Side-chain changes in a nanobody designed against an Amycolatopsis tail assembly chaperone

A helical glutamate of the Amycolatopsis tail assembly chaperone sits at the edge of a patch of leucines, isoleucines and valines, offering a nanobody charge and nonpolar surface side by side. All structures and binding outcomes here are computed, not measured in a laboratory.

Target sequence: MTNTYSLDSLKADLDKEFAPLKLEVAGEELVLRNLMRVGEKDREAVLGALKAVEALNIDEENTSPEDISVLARHIETILVIVTANGKGQKLADAVNGDVALSMRIVELWVEATQPGEAENSPA

Starting nanobody, numbered sequentially rather than by an antibody scheme: EVQLVESGGGLVQPGGSLRLSCVGSGRLDSSYVLGWYRQAPGQEPEFLARISPFGSTKYADSVKGRFTISRDLAKSTVYLQMDYLKPEDTAVYYCNAWNVLTGESAWGQGTQVTVSS

A model of the two together, with the target as the first chain:
Amino acid sequence: MTNTYSLDSLKADLDKEFAPLKLEVAGEELVLRNLMRVGEKDREAVLGALKAVEALNIDEENTSPEDISVLARHIETILVIVTANGKGQKLADAVNGDVALSMRIVELWVEATQPGEAENSPA
Amino acid sequence: EVQLVESGGGLVQPGGSLRLSCVGSGRLDSSYVLGWYRQAPGQEPEFLARISPFGSTKYADSVKGRFTISRDLAKSTVYLQMDYLKPEDTAVYYCNAWNVLTGESAWGQGTQVTVSS
Repeated sequence: MTNTYSLDSLKADLDKEFAPLKLEVAGEELVLRNLMRVGEKDREAVLGALKAVEALNIDEENTSPEDISVLARHIETILVIVTANGKGQKLADAVNGDVALSMRIVELWVEATQPGEAENSPA
Repeated sequence: EVQLVESGGGLVQPGGSLRLSCVGSGRLDSSYVLGWYRQAPGQEPEFLARISPFGSTKYADSVKGRFTISRDLAKSTVYLQMDYLKPEDTAVYYCNAWNVLTGESAWGQGTQVTVSS
């Protein structure tokens, strides 16, 4: 028995370990990748958007309409970056600046891409 | 890897309030989903609350309206304000952080909350 692997089988294993969010948009399934399946350049861009969100200091009681608009743009940036196969603009067009929708999608993406239960359990 | 330390637990009467704090040894920046869980003796851990990198919160139905999660990223701290405490809230409370960029997660060692009837 050799220690030989196919690239496709390794990718399939990683898709199970680092699950994406799958979202149907206008009859097409879009794949919002786990950040562990995204290249270094794209991860850095997501980090930049997260830092910009942090700088807004958003909380439930003190959020201006201007801050909400900026938050939504950074969320859209993240969603575009993580969408596979160059389909990020299709997702952005479908969201069309709907802040509540973008927030819902990004929260589902966070939930779907979180680590497995063993890593997420108390000691 | 970040290490988490909870504090603020103790003995409180029913109807009372406590505020738990959880301090990260490294910087808890906006890359982290921050959360609170609890575990009573003989039971499975129960999710209570989380706050996402985007500032949105989620609560378990059992604590909605009574518990509030918040964070102060400058102090690398996440909080759980617990109001209208009931004997059923007696448990060890744990904070959790997981990094959305790396997938790394960490748990505190827990702080005991006892609500005496």

That glutamate is target E107. The binder's CDR2 meets it and the patch, CDR1 lies against target L50 and E54, and CDR3 and the framework reach the target's C-terminal tail. Each candidate is made from the running best, initially the starting design.

The first candidate is S56P, in CDR2, where the serine hydrogen-bonds to target E107. Predicted affinity falls. Proline rests on target M103, while binder S30 and L73 lose hold of target E54. With neither a hydroxyl nor a backbone NH, proline cannot donate to the glutamate, which probably explains the loss.

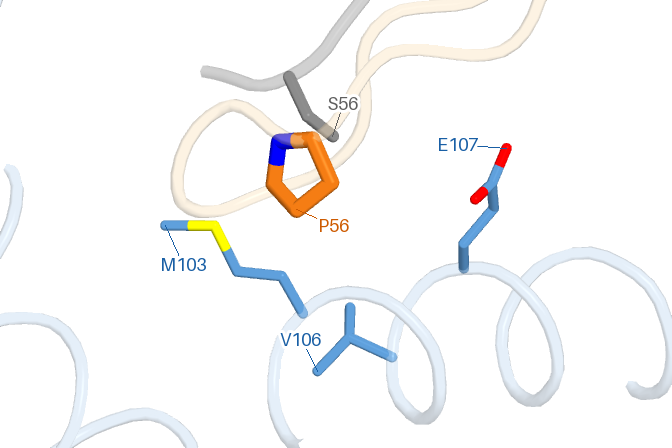
S56P near target M103, V106 and E107, with the old side chain gray, the new one orange and target residues blue. Each close-up shows one of several predicted models, with close polar atoms joined by dashes; only those that persist from model to model count as bonds in the text.

S56T replaces the same hydrogen-bonding serine. Judged against the running best, it confers essentially no change in predicted binding. Threonine's hydroxyl can serve the same purpose, and the bond to target E107 persists, although binder S52 loses its own. Serine stays.

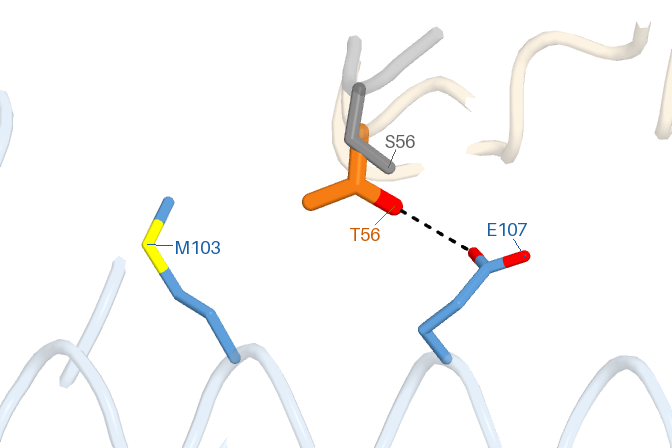
S56T beside target M103 and E107.

S52Q alters the other CDR2 serine bonded to target E107. The computed result is weaker binding. Glutamine lies against target E107 and V110 without the hydrogen bond, perhaps because its longer chain carries the polar group too far.

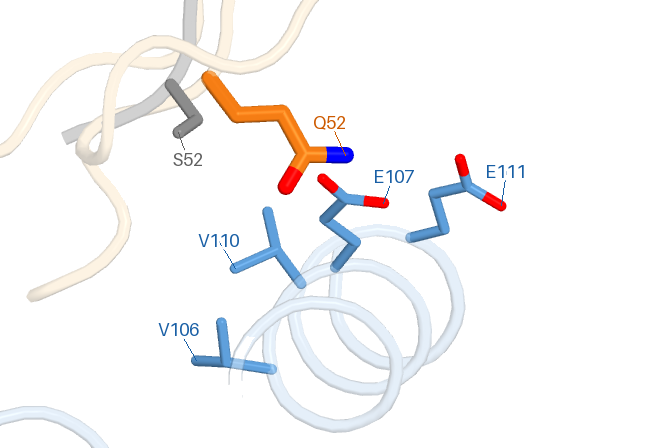
S52Q with target V106, E107, V110 and E111.

In CDR1, S30H replaces a serine that hydrogen-bonds to target E54 and the backbone of target L50. The change is predicted to make the binder bind far worse. No reliable complex emerges, so the idea that a ring fits poorly this close to the helix is conjecture.

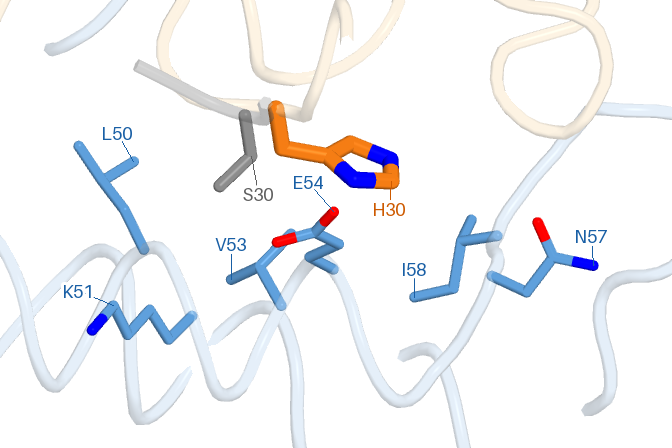
S30H near target L50, K51, V53 and E54.

Next, G103N is examined, at a CDR3 glycine that only grazes target P115. Predicted binding is enhanced. Asparagine packs against target M36, and binder Y37 and N96 gain hydrogen bonds to target N120, though binder S52 and W107 each give up a bond. A side chain here probably fills unused space. G103N joins the running best.

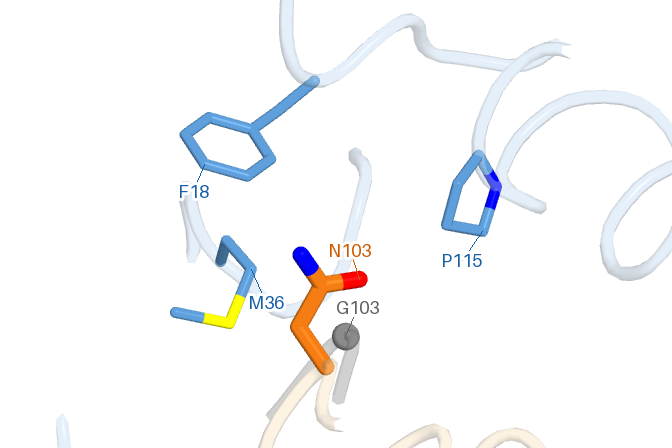
G103N among target F18, M36 and P115.

S105Y enlarges a CDR3 serine that brushes target N120. Predicted affinity is about level. Tyrosine lies along target E119 and N120 and bonds to the E119 backbone, but contacts with a possibly mobile tail may be worth little. It is not kept.

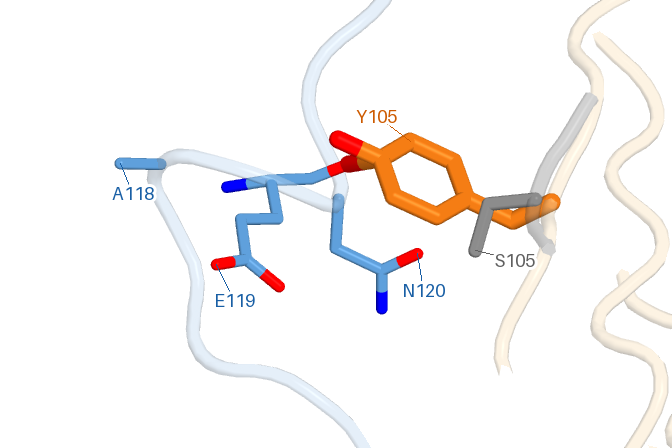
S105Y beside target A118, E119 and N120.

S30P and N96T come together, replacing the serine bonded to the target L50 backbone and the CDR3 asparagine bonded to target N120. Against the running best, the pair confers diminished predicted binding. Proline touches target L50, K51 and E54 without hydrogen bonding, threonine makes no lasting contact, and binder Y37 also releases N120. Lost bonds at either site could be responsible.

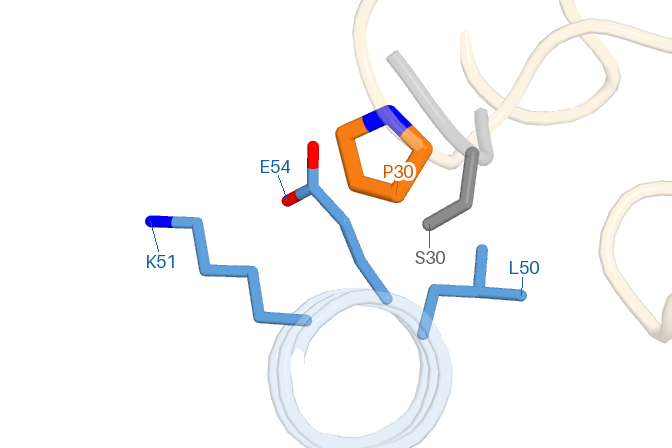
S30P against target L50, K51 and E54.

F54R is paired with T102N. The CDR2 phenylalanine nestles among target L50, V53, L71, I75, I78 and V106, while the CDR3 threonine skims target M36. Much weaker binding is computed, with no dependable placement of the binder. Putting a charge in a nonpolar pocket is the likelier cause, though the changes are not separated.

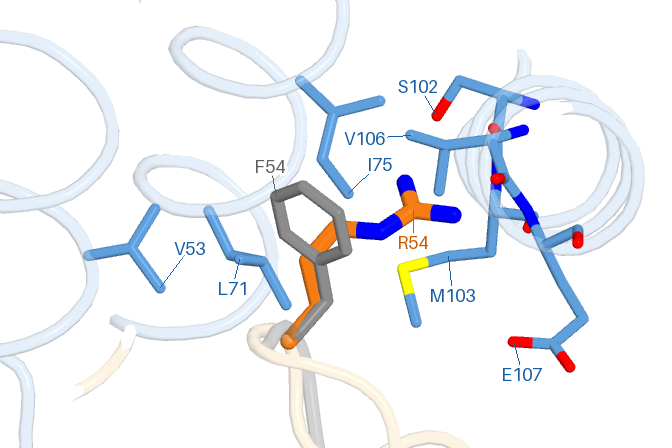
F54R, laid onto the earlier design's pose, near target V53, L71, I75 and V106.

S30Y and S105A replace the serines that bond to the target L50 backbone and brush target N120, respectively. Together they are expected to make the binder bind worse. Tyrosine spreads over target L47, L50, K51 and E54 but lacks the backbone bond, and alanine has no persistent contact. Extra packing may not repay the lost bond, although alanine's share is unknown.

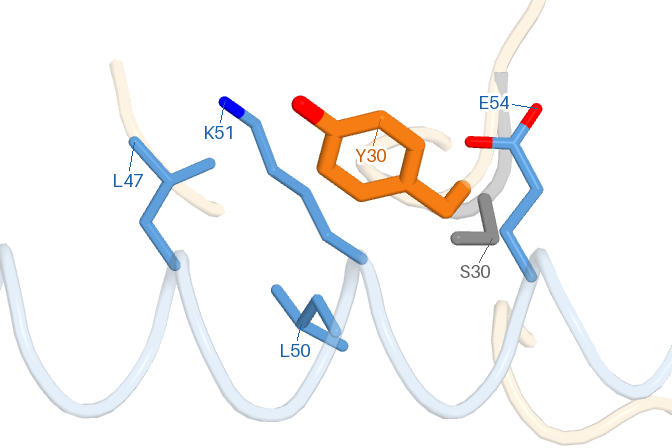
S30Y over target L47, L50, K51 and E54.

F54Y and S56H are examined together, changing the phenylalanine in the nonpolar pocket and a serine bonded to target E107. Predicted binding is greatly diminished, and the complex cannot be modelled with confidence. A buried hydroxyl, a ring crowding E107, or both could be at fault.

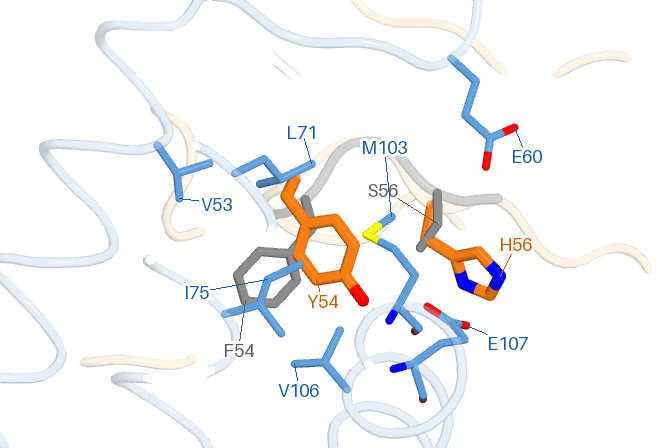
F54Y and S56H, laid onto the earlier design's pose, near target L71, I75, V106 and E107.

S31Q lengthens a CDR1 serine in faint contact with target L47 and L50. Predicted affinity holds about steady. Glutamine packs against L47, and binder L101 reaches target L35, but these contacts seem peripheral. The change is not adopted.

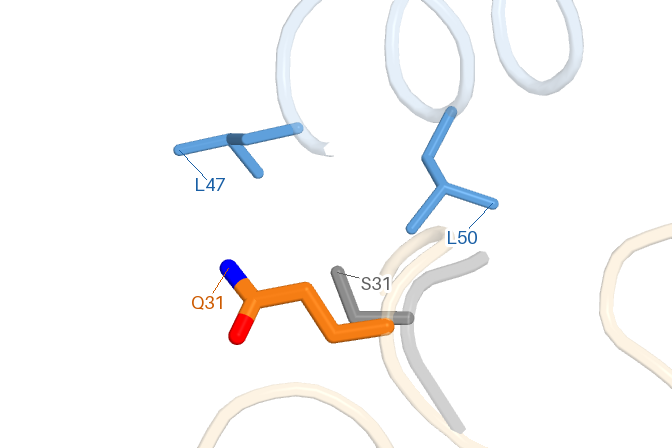
S31Q beside target L47 and L50.

N103L replaces the CDR3 asparagine resting on target M36. Judged against the running best, it leaves predicted binding much the same. Leucine keeps M36 and adds target F18, while other contacts are traded, including the loss of a salt bridge from binder R50 to target E107. Occupying this space may matter more than polarity. Asparagine stays.

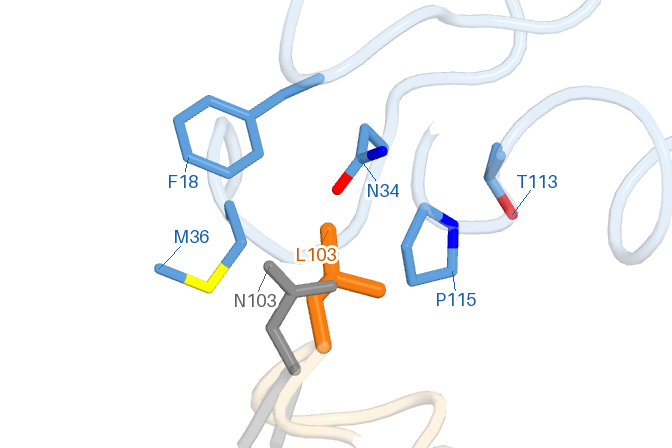
N103L near target F18, M36 and P115.

K58R exchanges a CDR2 lysine that forms a salt bridge with target E111. Computed binding is essentially unaltered. Arginine only skirts target R104, E107, L108 and E111, so the bridge may be dispensable as long as a positive charge is nearby. Lysine is retained.

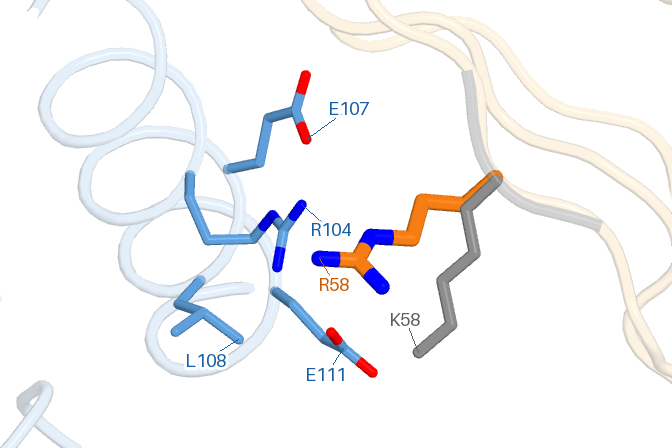
K58R near target R104, E107, L108 and E111.

S56G removes the serine side chain bonded to target E107. The change is predicted to make the binder bind better. Glycine bonds to E107 through its backbone, binder S52 regains its bond to E107, and binder S52 and F54 pack against target V110. Glycine may let the loop settle closer while supplying the donor that proline lacks. S56G is carried forward.

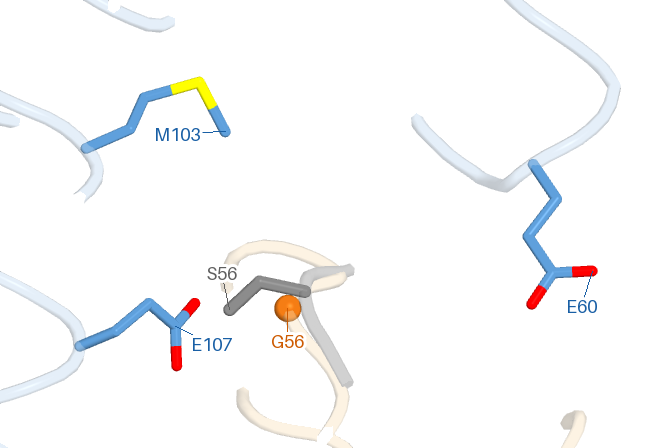
S56G with target E60, M103 and E107.

S30N and S105T are examined together, at the serine contacting target L50 and E54 and the serine brushing target N120. Predicted binding is enhanced. Asparagine keeps the bond to the L50 backbone and adds a backbone-mediated bond with E54, while threonine still only grazes N120. In the binder's framework, R71 gains a salt bridge to target D59 and L73 meets target E54. The contacts point toward position 30, but neither change is tested alone. Both enter the running best.

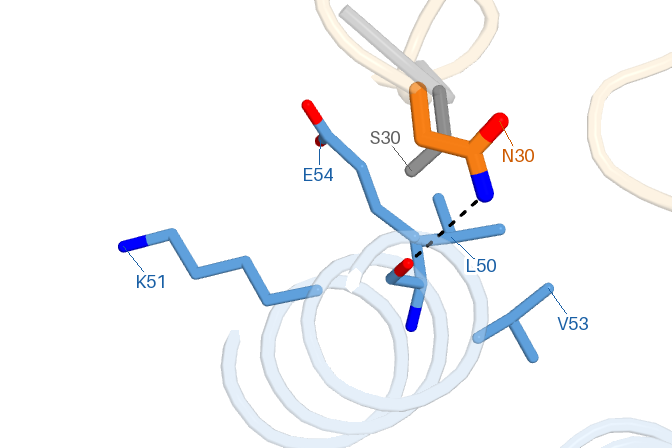
S30N against target L50, K51, V53 and E54.

R27K and F54V replace a CDR1 arginine salt-bridged to target E54 and the phenylalanine now packed against target L50, I75, I78, V106 and V110. Predicted affinity drops sharply. Lysine preserves the bridge, whereas valine makes only glancing contacts and binder S52 leaves target V110. An underfilled pocket is the probable cause, although R27K may contribute.

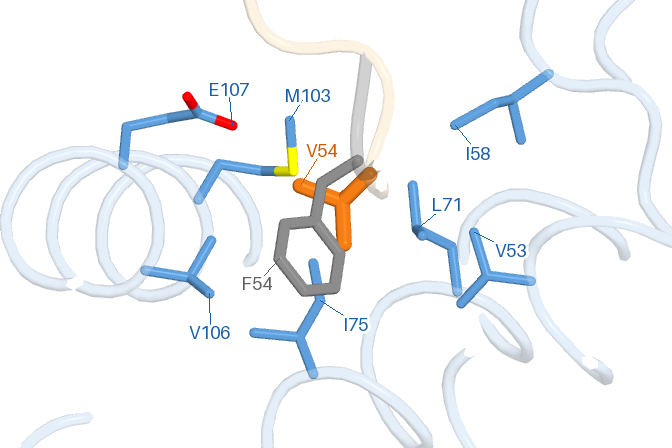
F54V near target V53, I75, V106 and E107.

The best design overall carries S30N, S56G, G103N and S105T. It is predicted to bind far better than the starting nanobody, with a confidently modelled interface.

Final sequence: EVQLVESGGGLVQPGGSLRLSCVGSGRLDNSYVLGWYRQAPGQEPEFLARISPFGGTKYADSVKGRFTISRDLAKSTVYLQMDYLKPEDTAVYYCNAWNVLTNETAWGQGTQVTVSS

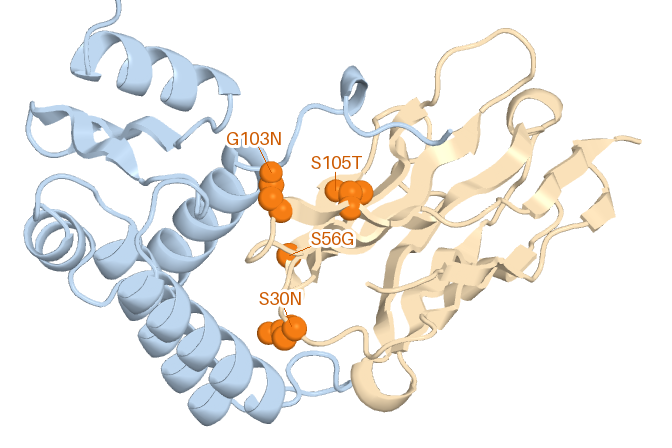
The final complex, with the target pale blue, the binder pale orange and side chains that differ from the start as orange spheres.

The predictions favor a phenylalanine at binder position 54, filling the pocket around target L50, I75, I78 and V106. Every candidate with a charged, hydroxylated or smaller residue there fares far worse, though each carries a second change. Next to the pocket, they favor compact hydrogen-bond donors for target E107, with serine at binder 52 and glycine at 56, and disfavor glutamine at 52 and proline at 56. Binder position 30 appears to need a small polar residue, serine or asparagine, that bonds to the target L50 backbone; candidates with a ring there all lose ground. At binder 103, a medium-sized side chain against target M36 is preferred to glycine, whether polar or not.

Binder R27, K58 and R71 supply positive charges for target E54, E111 and D59, and binder W98 and W107 cover the target's tail, although the need for these is largely untested. Larger side chains at binder 31 and 105 add contacts without a predicted gain.